# Fitting a minibinder to an S1 domain protein

How can a small protein cover greasy side chains without stranding the charges and backbone groups that lie among them? That is the problem posed by this site on an S1 RNA-binding domain-containing protein from an unclassified Streptomyces. Our binder has 63 residues in three helices. All structures here are computed, and so is every verdict on whether binding rises, falls or holds.

Target sequence, possibly one domain of the protein: MITVHAPSNESGLHFLISKAGSDSESWPHLQAALMPPSQWSDVRDSAVEEGVAETADRGRRTILETLEPGQVCKGVVSSIEKFGVLVDIGGLDGLVNVTELAWTHFEAASDIVEVGQQVTILVLGVDIEREQASFSLKALHPDPLEEFARVQFGRVIPGRVENVFFSVGVFVEVHENFKGLVPMHELAERNADQPENVLLYGDEVMVEVTGINLYRRRILLSLRS

Starting binder: MSKIEREFLELVKYIDDENLYEKVKDFVEVFKKRYGLEDISDEEMEELVQSGIRIWKEYKKYN

Here is the predicted structure of the unmutated complex.
Amino acid sequence: MITVHAPSNESGLHFLISKAGSDSESWPHLQAALMPPSQWSDVRDSAVEEGVAETADRGRRTILETLEPGQVCKGVVSSIEKFGVLVDIGGLDGLVNVTELAWTHFEAASDIVEVGQQVTILVLGVDIEREQASFSLKALHPDPLEEFARVQFGRVIPGRVENVFFSVGVFVEVHENFKGLVPMHELAERNADQPENVLLYGDEVMVEVTGINLYRRRILLSLRS
Amino acid sequence: MSKIEREFLELVKYIDDENLYEKVKDFVEVFKKRYGLEDISDEEMEELVQSGIRIWKEYKKYN
């Protein structure tokens, strides 16, 4: 283990958090990860109107007009951008938004794919006016949260307390890749005066899986099993 | 993405704008205690909380 001394309290914490909050370079990948396809630039459309080669433009439009949502295509990663990855499907680049690269967390798109890599994608949609296609990599892989839900919903399972937030509740790791929330009202029911002392960081607990929201990626847990 | 950022993004899935300032401040306080960074000024604390609120707003814009 690399032991890293926290720098003087101001520098260390400010570096970690201010890069997330006040430095646009620390947050661009989070903004890109959260941006829907409708927020994409249409600079390409303007360039086309300013005299781009007609033959290449016609080829792209023909491909766009034949693509349908749900279609599976093979392509090659042509570039990696902050908002996602461009994939060439034989004359048309489409975008895999960062949220469509993988179900699991990653630090950069280069952790998932590399330029020149051959990939298989699902077509999410086509915008003829902007001459853009939206793709997904992750949609062709099983959602691990859905698999977790099928096995664990309604069951009492072991977990480990990861965070205790007085105003929210307790986060419990119940899977290598998943945490769930025990709401604060359950803690208050057990100790109204000091609900934050019911469960402590690192405690091993048994929790019931009482709710899973696949869209919001939330897991609700209960101690009352 | 750092561990603290991942933990904050997990929190934002479960909170809304009700008592948002208090919820984000609670997160910052927990992190501060965990890393022993208790010499942070009131001004720096406010800056960290507002940073977290900006992240929450970006999350809600798209979710």

Each mutant is built from, and compared with, the parent sequence, meaning the best design so far. All replacements are in the binder.

## R34L

Q: What happens when Arg34, in helix 2, becomes leucine?

A: Predicted affinity is lower. Arg34 hydrogen-bonds to the target's Asn163 and Glu162 backbone, and lies against its Tyr201. Leucine, shorter and nonpolar, cannot supply those bonds and finds no lasting contact. The binder shifts.

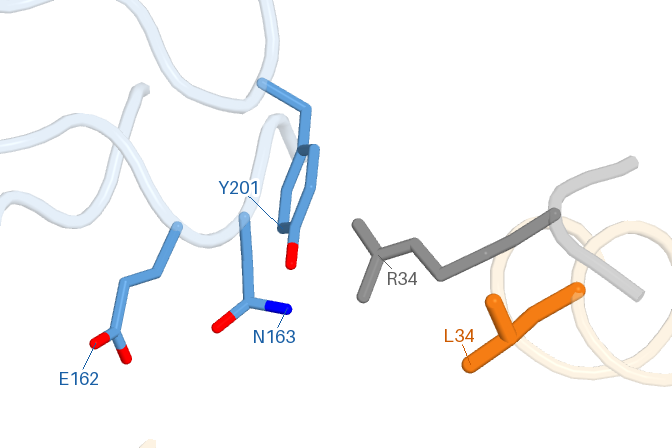
R34L near target Glu162, Asn163 and Tyr201, with the old side chain gray, the new one orange and target residues blue. Each close-up shows one of several predicted models, with close polar atoms joined by dashes; the description keeps to bonds found in a majority of the models.

## E5K

Q: How does reversing the charge at position 5, in helix 1, fare?

A: It is computed to be unfavorable. Glu5 has no stable partner, whereas Lys5 touches the target's Glu10 in a shifted pose. The contacts do not explain the decline.

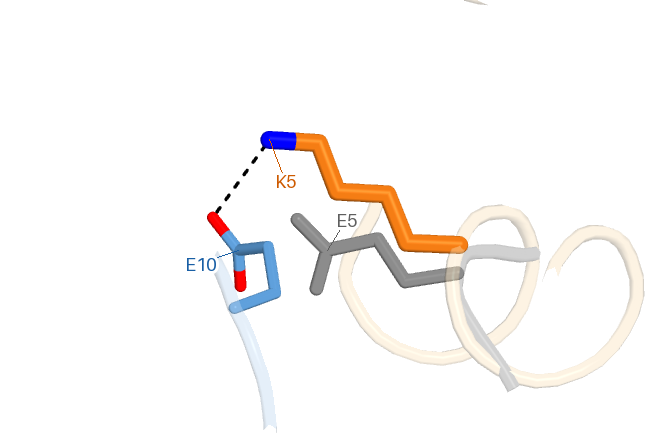
E5K beside target Glu10.

## F27L

Q: Can leucine stand in for Phe27 in helix 2?

A: The replacement is predicted to be strongly deleterious. Phe27 rests against the target's Phe165, and with leucine the binder cannot be placed reliably. Greasiness alone seems insufficient; the ring's size or flat shape may matter.

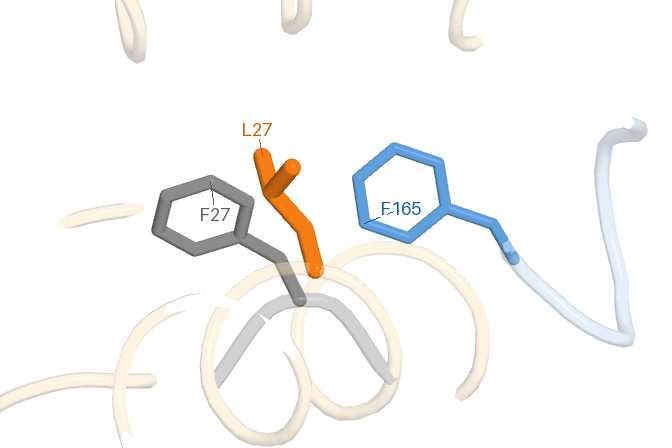
F27L beside target Phe165.

## F27I, E38D, E47D and Y62F

Q: What do these chemically conservative replacements do together?

A: They are predicted to be very harmful. In the parent sequence, Phe27 meets target Phe165 and Tyr62 meets target Leu34, while neither glutamate has a steady partner. The mutant's pose is uncertain. Losing the Phe27 ring is a plausible cause, but it is not isolated here.

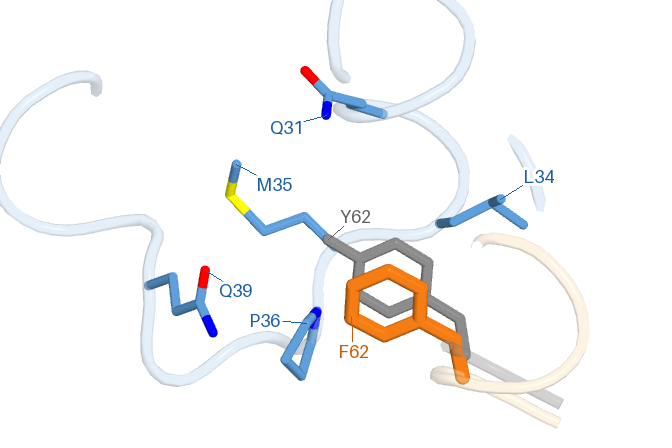
Y62F near target Gln31, Leu34, Met35, Pro36 and Gln39.

## K13W, Y14V, D39Y and Y62M

Q: What if the end of helix 1 changes along with a loop and helix 3?

A: Predicted affinity is much lower, and no dependable pose emerges. Lys13 and Tyr14 normally hydrogen-bond to the target's Arg218 and Ile219, with the tyrosine ring nestled among Phe171, Leu181, Arg218 and Leu220. Valine probably cannot fill that space, though the other replacements may share the blame.

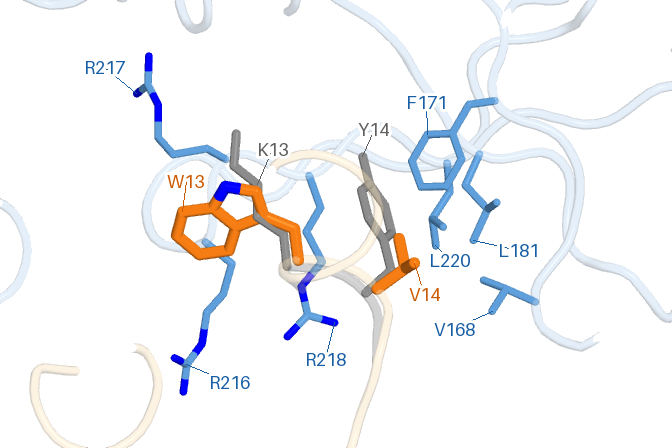
Y14V and K13W near target Phe171, Leu181, Arg218 and Leu220.

## K13G

Q: What follows from removing the side chain of Lys13?

A: The change is computed to be highly unfavorable, leaving the binder's position unresolved. Lys13 lies along the target's Arg217 and Arg218, and its backbone bonds to Arg218. Glycine gives up the side-chain contact and may loosen the helix end that presents this backbone.

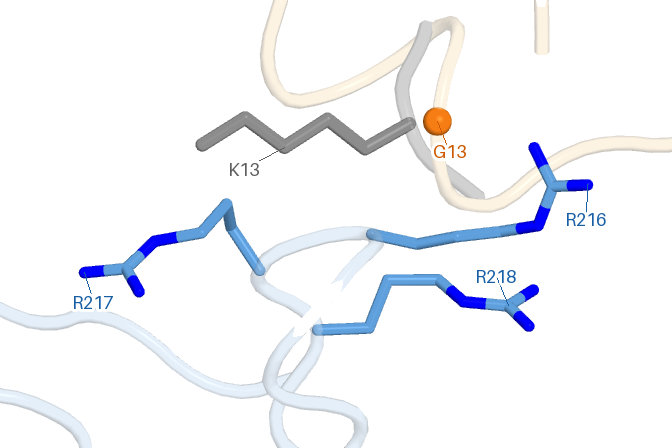
K13G near target Arg216, Arg217 and Arg218.

## E7L

Q: Glu7, in helix 1, sits near the target's like-charged Glu162. How does leucine do there?

A: It is predicted to be severely deleterious. Leu7 touches target Lys179, but the binder moves, Arg34 loses its hydrogen bonds, and binder Glu10 leaves target Phe171. A nonpolar group apparently suits this charged patch poorly, despite removing a repulsion.

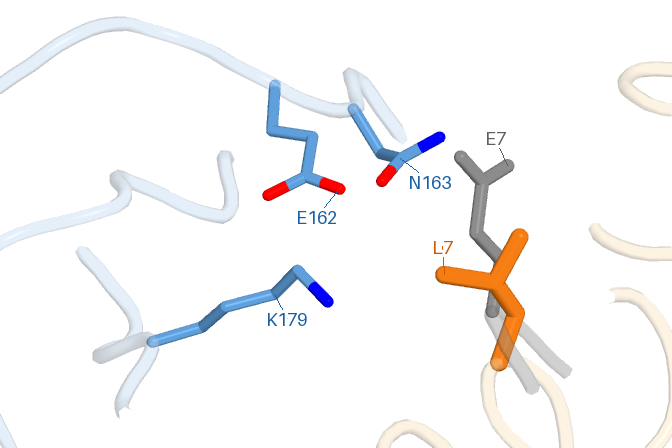
E7L among target Glu162, Asn163 and Lys179.

## K23T

Q: What is the effect of threonine in place of Lys23 in helix 2?

A: Predicted affinity drops. Contact with target Val168 gives way to a hydrogen bond with Ser167. As the pose moves, binder Ile15 also leaves Val168, and Arg34 loses its bond to the Glu162 backbone. The gains seem not to repay these losses.

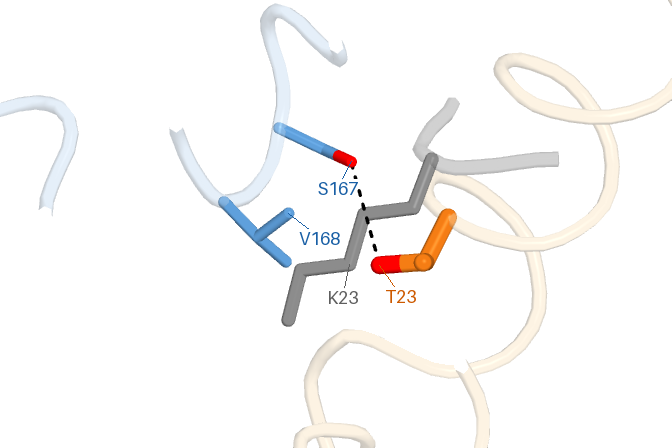
K23T beside target Ser167 and Val168.

## D26E

Q: What does lengthening Asp26, in helix 2, by one carbon do?

A: It is predicted to be beneficial, and this mutant becomes the parent sequence. Like aspartate, glutamate lies against target Phe165 and Phe166 and hydrogen-bonds to Ser167 and the backbone of Phe166 and Ser167. The extra reach may let the binder settle better while keeping that grip: its Ile4, Phe27 and Phe31 gain contacts with target Leu13, Leu16 and Asn163, respectively.

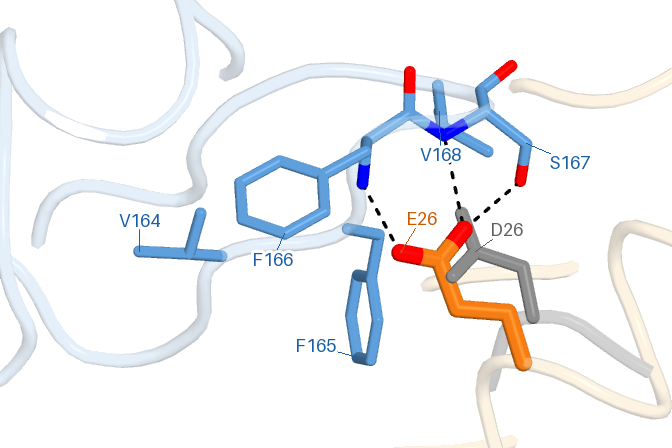
D26E at target Phe165, Phe166 and Ser167.

## I4Y

Q: How does tyrosine compare with Ile4, early in helix 1?

A: The replacement is predicted to be harmful. Ile4 touches the target's Gly12, Leu13 and Leu16, but Tyr4 keeps only Leu13. The ring may be too bulky, since the binder shifts and its Phe27 and Phe31 lose their recently gained contacts.

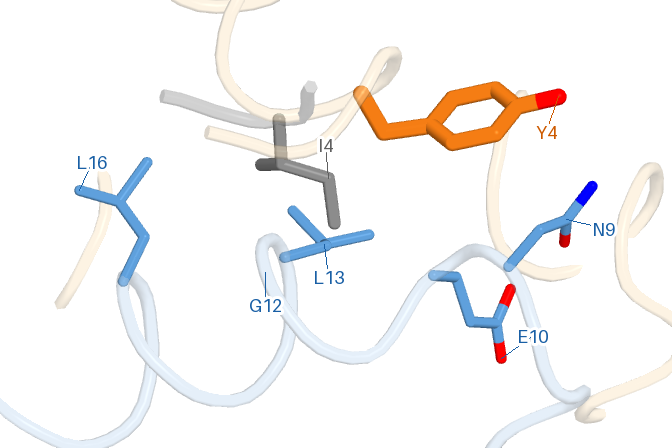
I4Y near target Gly12, Leu13 and Leu16.

## E7K

Q: What about a positive charge at position 7, facing target Glu162?

A: Predicted affinity falls sharply. In the current parent sequence, Glu7 hydrogen-bonds to target Asn163 and forms a salt bridge with Lys179. Lys7 pairs with Glu162 instead, but loses that hydrogen bond and sits near the like charge of Lys179. Together with E7L, this suggests that glutamate's partners outweigh its repulsive neighbor.

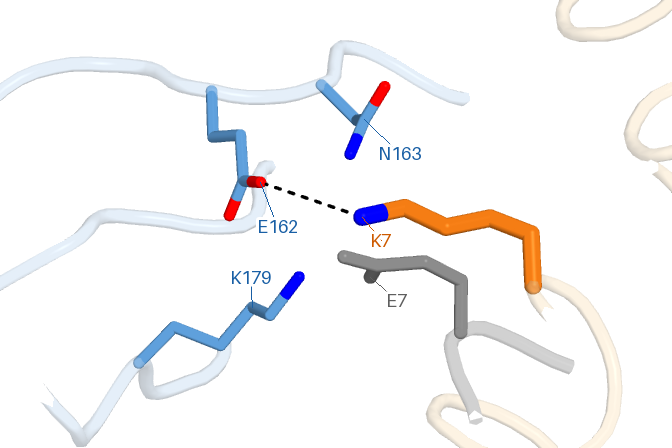
E7K among target Glu162, Asn163 and Lys179.

## F27I, R34Q, G36S and Y59R

Q: How does the binder respond to this combination?

A: It is computed to be very unfavorable. Ile27 keeps target Phe165 but loses Leu16. Gln34 retains the bond to Asn163 without reaching Glu162 or Tyr201. Arg59 gives up the tyrosine's contact with target Leu34, and position 36 stays unengaged. Any of these losses could contribute.

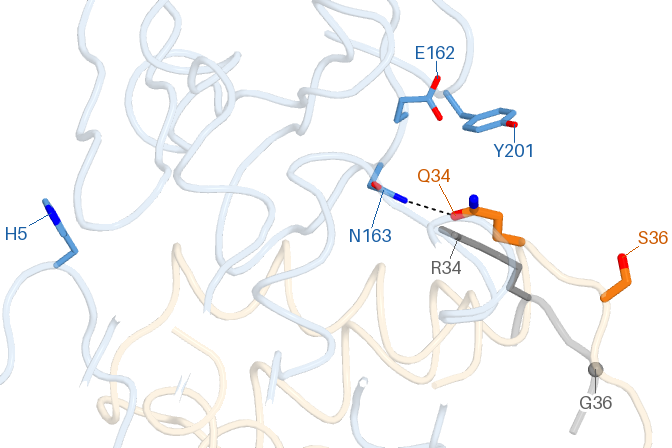
R34Q and G36S, shown with target Glu162, Asn163 and Tyr201.

## L37M

Q: What happens with methionine at Leu37, in the loop after helix 2?

A: It is predicted to be neutral, so the parent sequence stays. Both side chains touch target Leu13, and binder Leu9 picks up target Leu30. Either flexible, nonpolar residue seems adequate here.

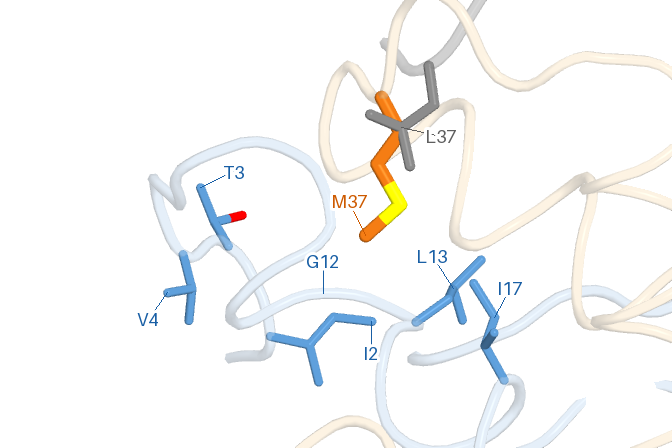
L37M near target Leu13 and Ile17.

## I4Q, L11M, K13Y and L37W

Q: What comes of altering these interface residues at once?

A: The set is predicted to be strongly harmful, and no trustworthy complex forms in the model. The original Ile4 and Leu37 cover target Leu13, Leu11 meets Phe165, Val168 and Phe171, and Lys13 holds Arg218. New polarity or bulk could disrupt any of these fits.

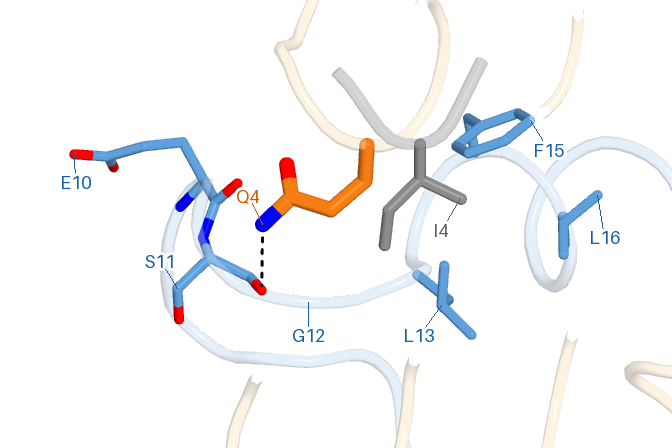
I4Q near target Gly12, Leu13, Phe15 and Leu16.

## R6F, L48N, S51A and E58Y

Q: What if helix 1 and helix 3 each gain a ring while positions 48 and 51 also change?

A: Predicted affinity is higher, and all four replacements enter the parent sequence. Phe6 keeps the arginine's contact with target His105. Glu58 touched target Trp27, whereas Tyr58 lies against Gln31 and Leu34. Asn48 only grazes the target, where leucine met Leu16 and Ile17, and position 51 remains marginal. In the shifted pose, binder Met1 bonds to target His105 and the Phe106 backbone. The rings may offer better packing surfaces, but no replacement can be credited alone.

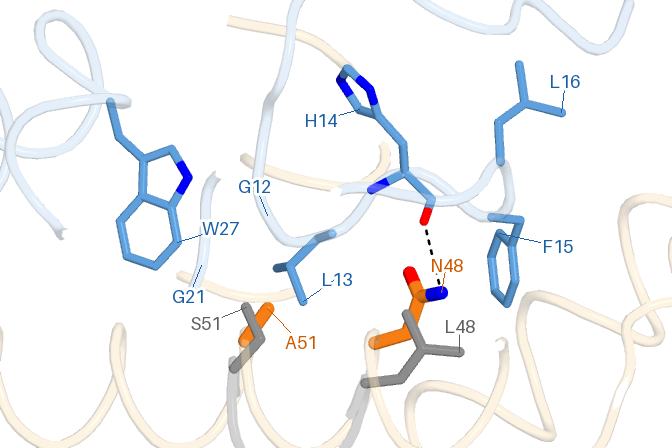
L48N and S51A near target His14, Phe15, Leu16 and Trp27.

## I55A

Q: What does trimming Ile55, in helix 3, to alanine do?

A: It is computed to be unfavorable. Isoleucine spans the target's Trp27 and Leu30, while alanine reaches only Trp27. Binder Leu9 also loses target Leu30, suggesting that the larger side chain supports a shared hydrophobic cluster.

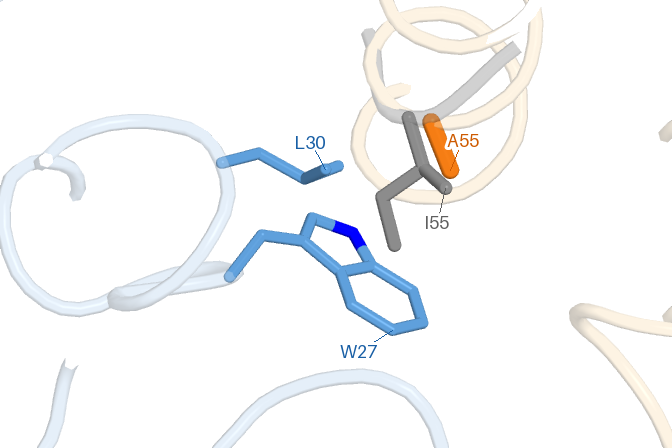
I55A beside target Trp27 and Leu30.

## What this target wants

The best design carries R6F, D26E, L48N, S51A and E58Y. Its interface is modelled with confidence, and its predicted binding is far better than that of the starting binder.

Final binder: MSKIEFEFLELVKYIDDENLYEKVKEFVEVFKKRYGLEDISDEEMEENVQAGIRIWKYYKKYN

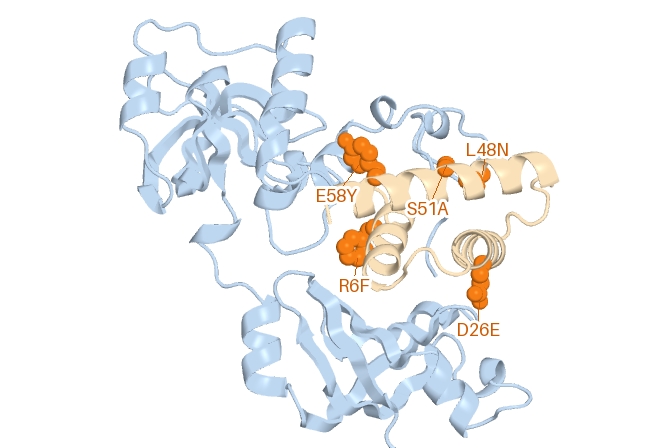
The final complex, with the target pale blue, the binder pale orange and side chains that differ from the start as orange spheres.

The predictions favor a hydrophobic core on the target's strands: binder Phe27 against Phe165, Leu11 across Phe165, Val168 and Phe171, and Tyr14 beside Leu181 and Leu220. Of these, only Phe27 is tested alone. On the target's helical side, they favor a substantial nonpolar residue at binder position 55, against Trp27 and Leu30. Phe6 and Tyr58 are supported only as part of a group.

Around this core, the predictions favor polar side chains with the right reach and charge: Glu26 at the target's Phe166–Ser167 backbone, Glu7 by Asn163 and Lys179, and Arg34 by Glu162 and Asn163. Long lysines suit binder positions 13 and 23, and position 37 accepts leucine or methionine.

They argue against losing the ring at binder position 27, glycine at 13, tyrosine at 4, lysine at 5, and leucine at 7 or 34. Above all, avoid changing a charge because of one neighbor without checking its other partners.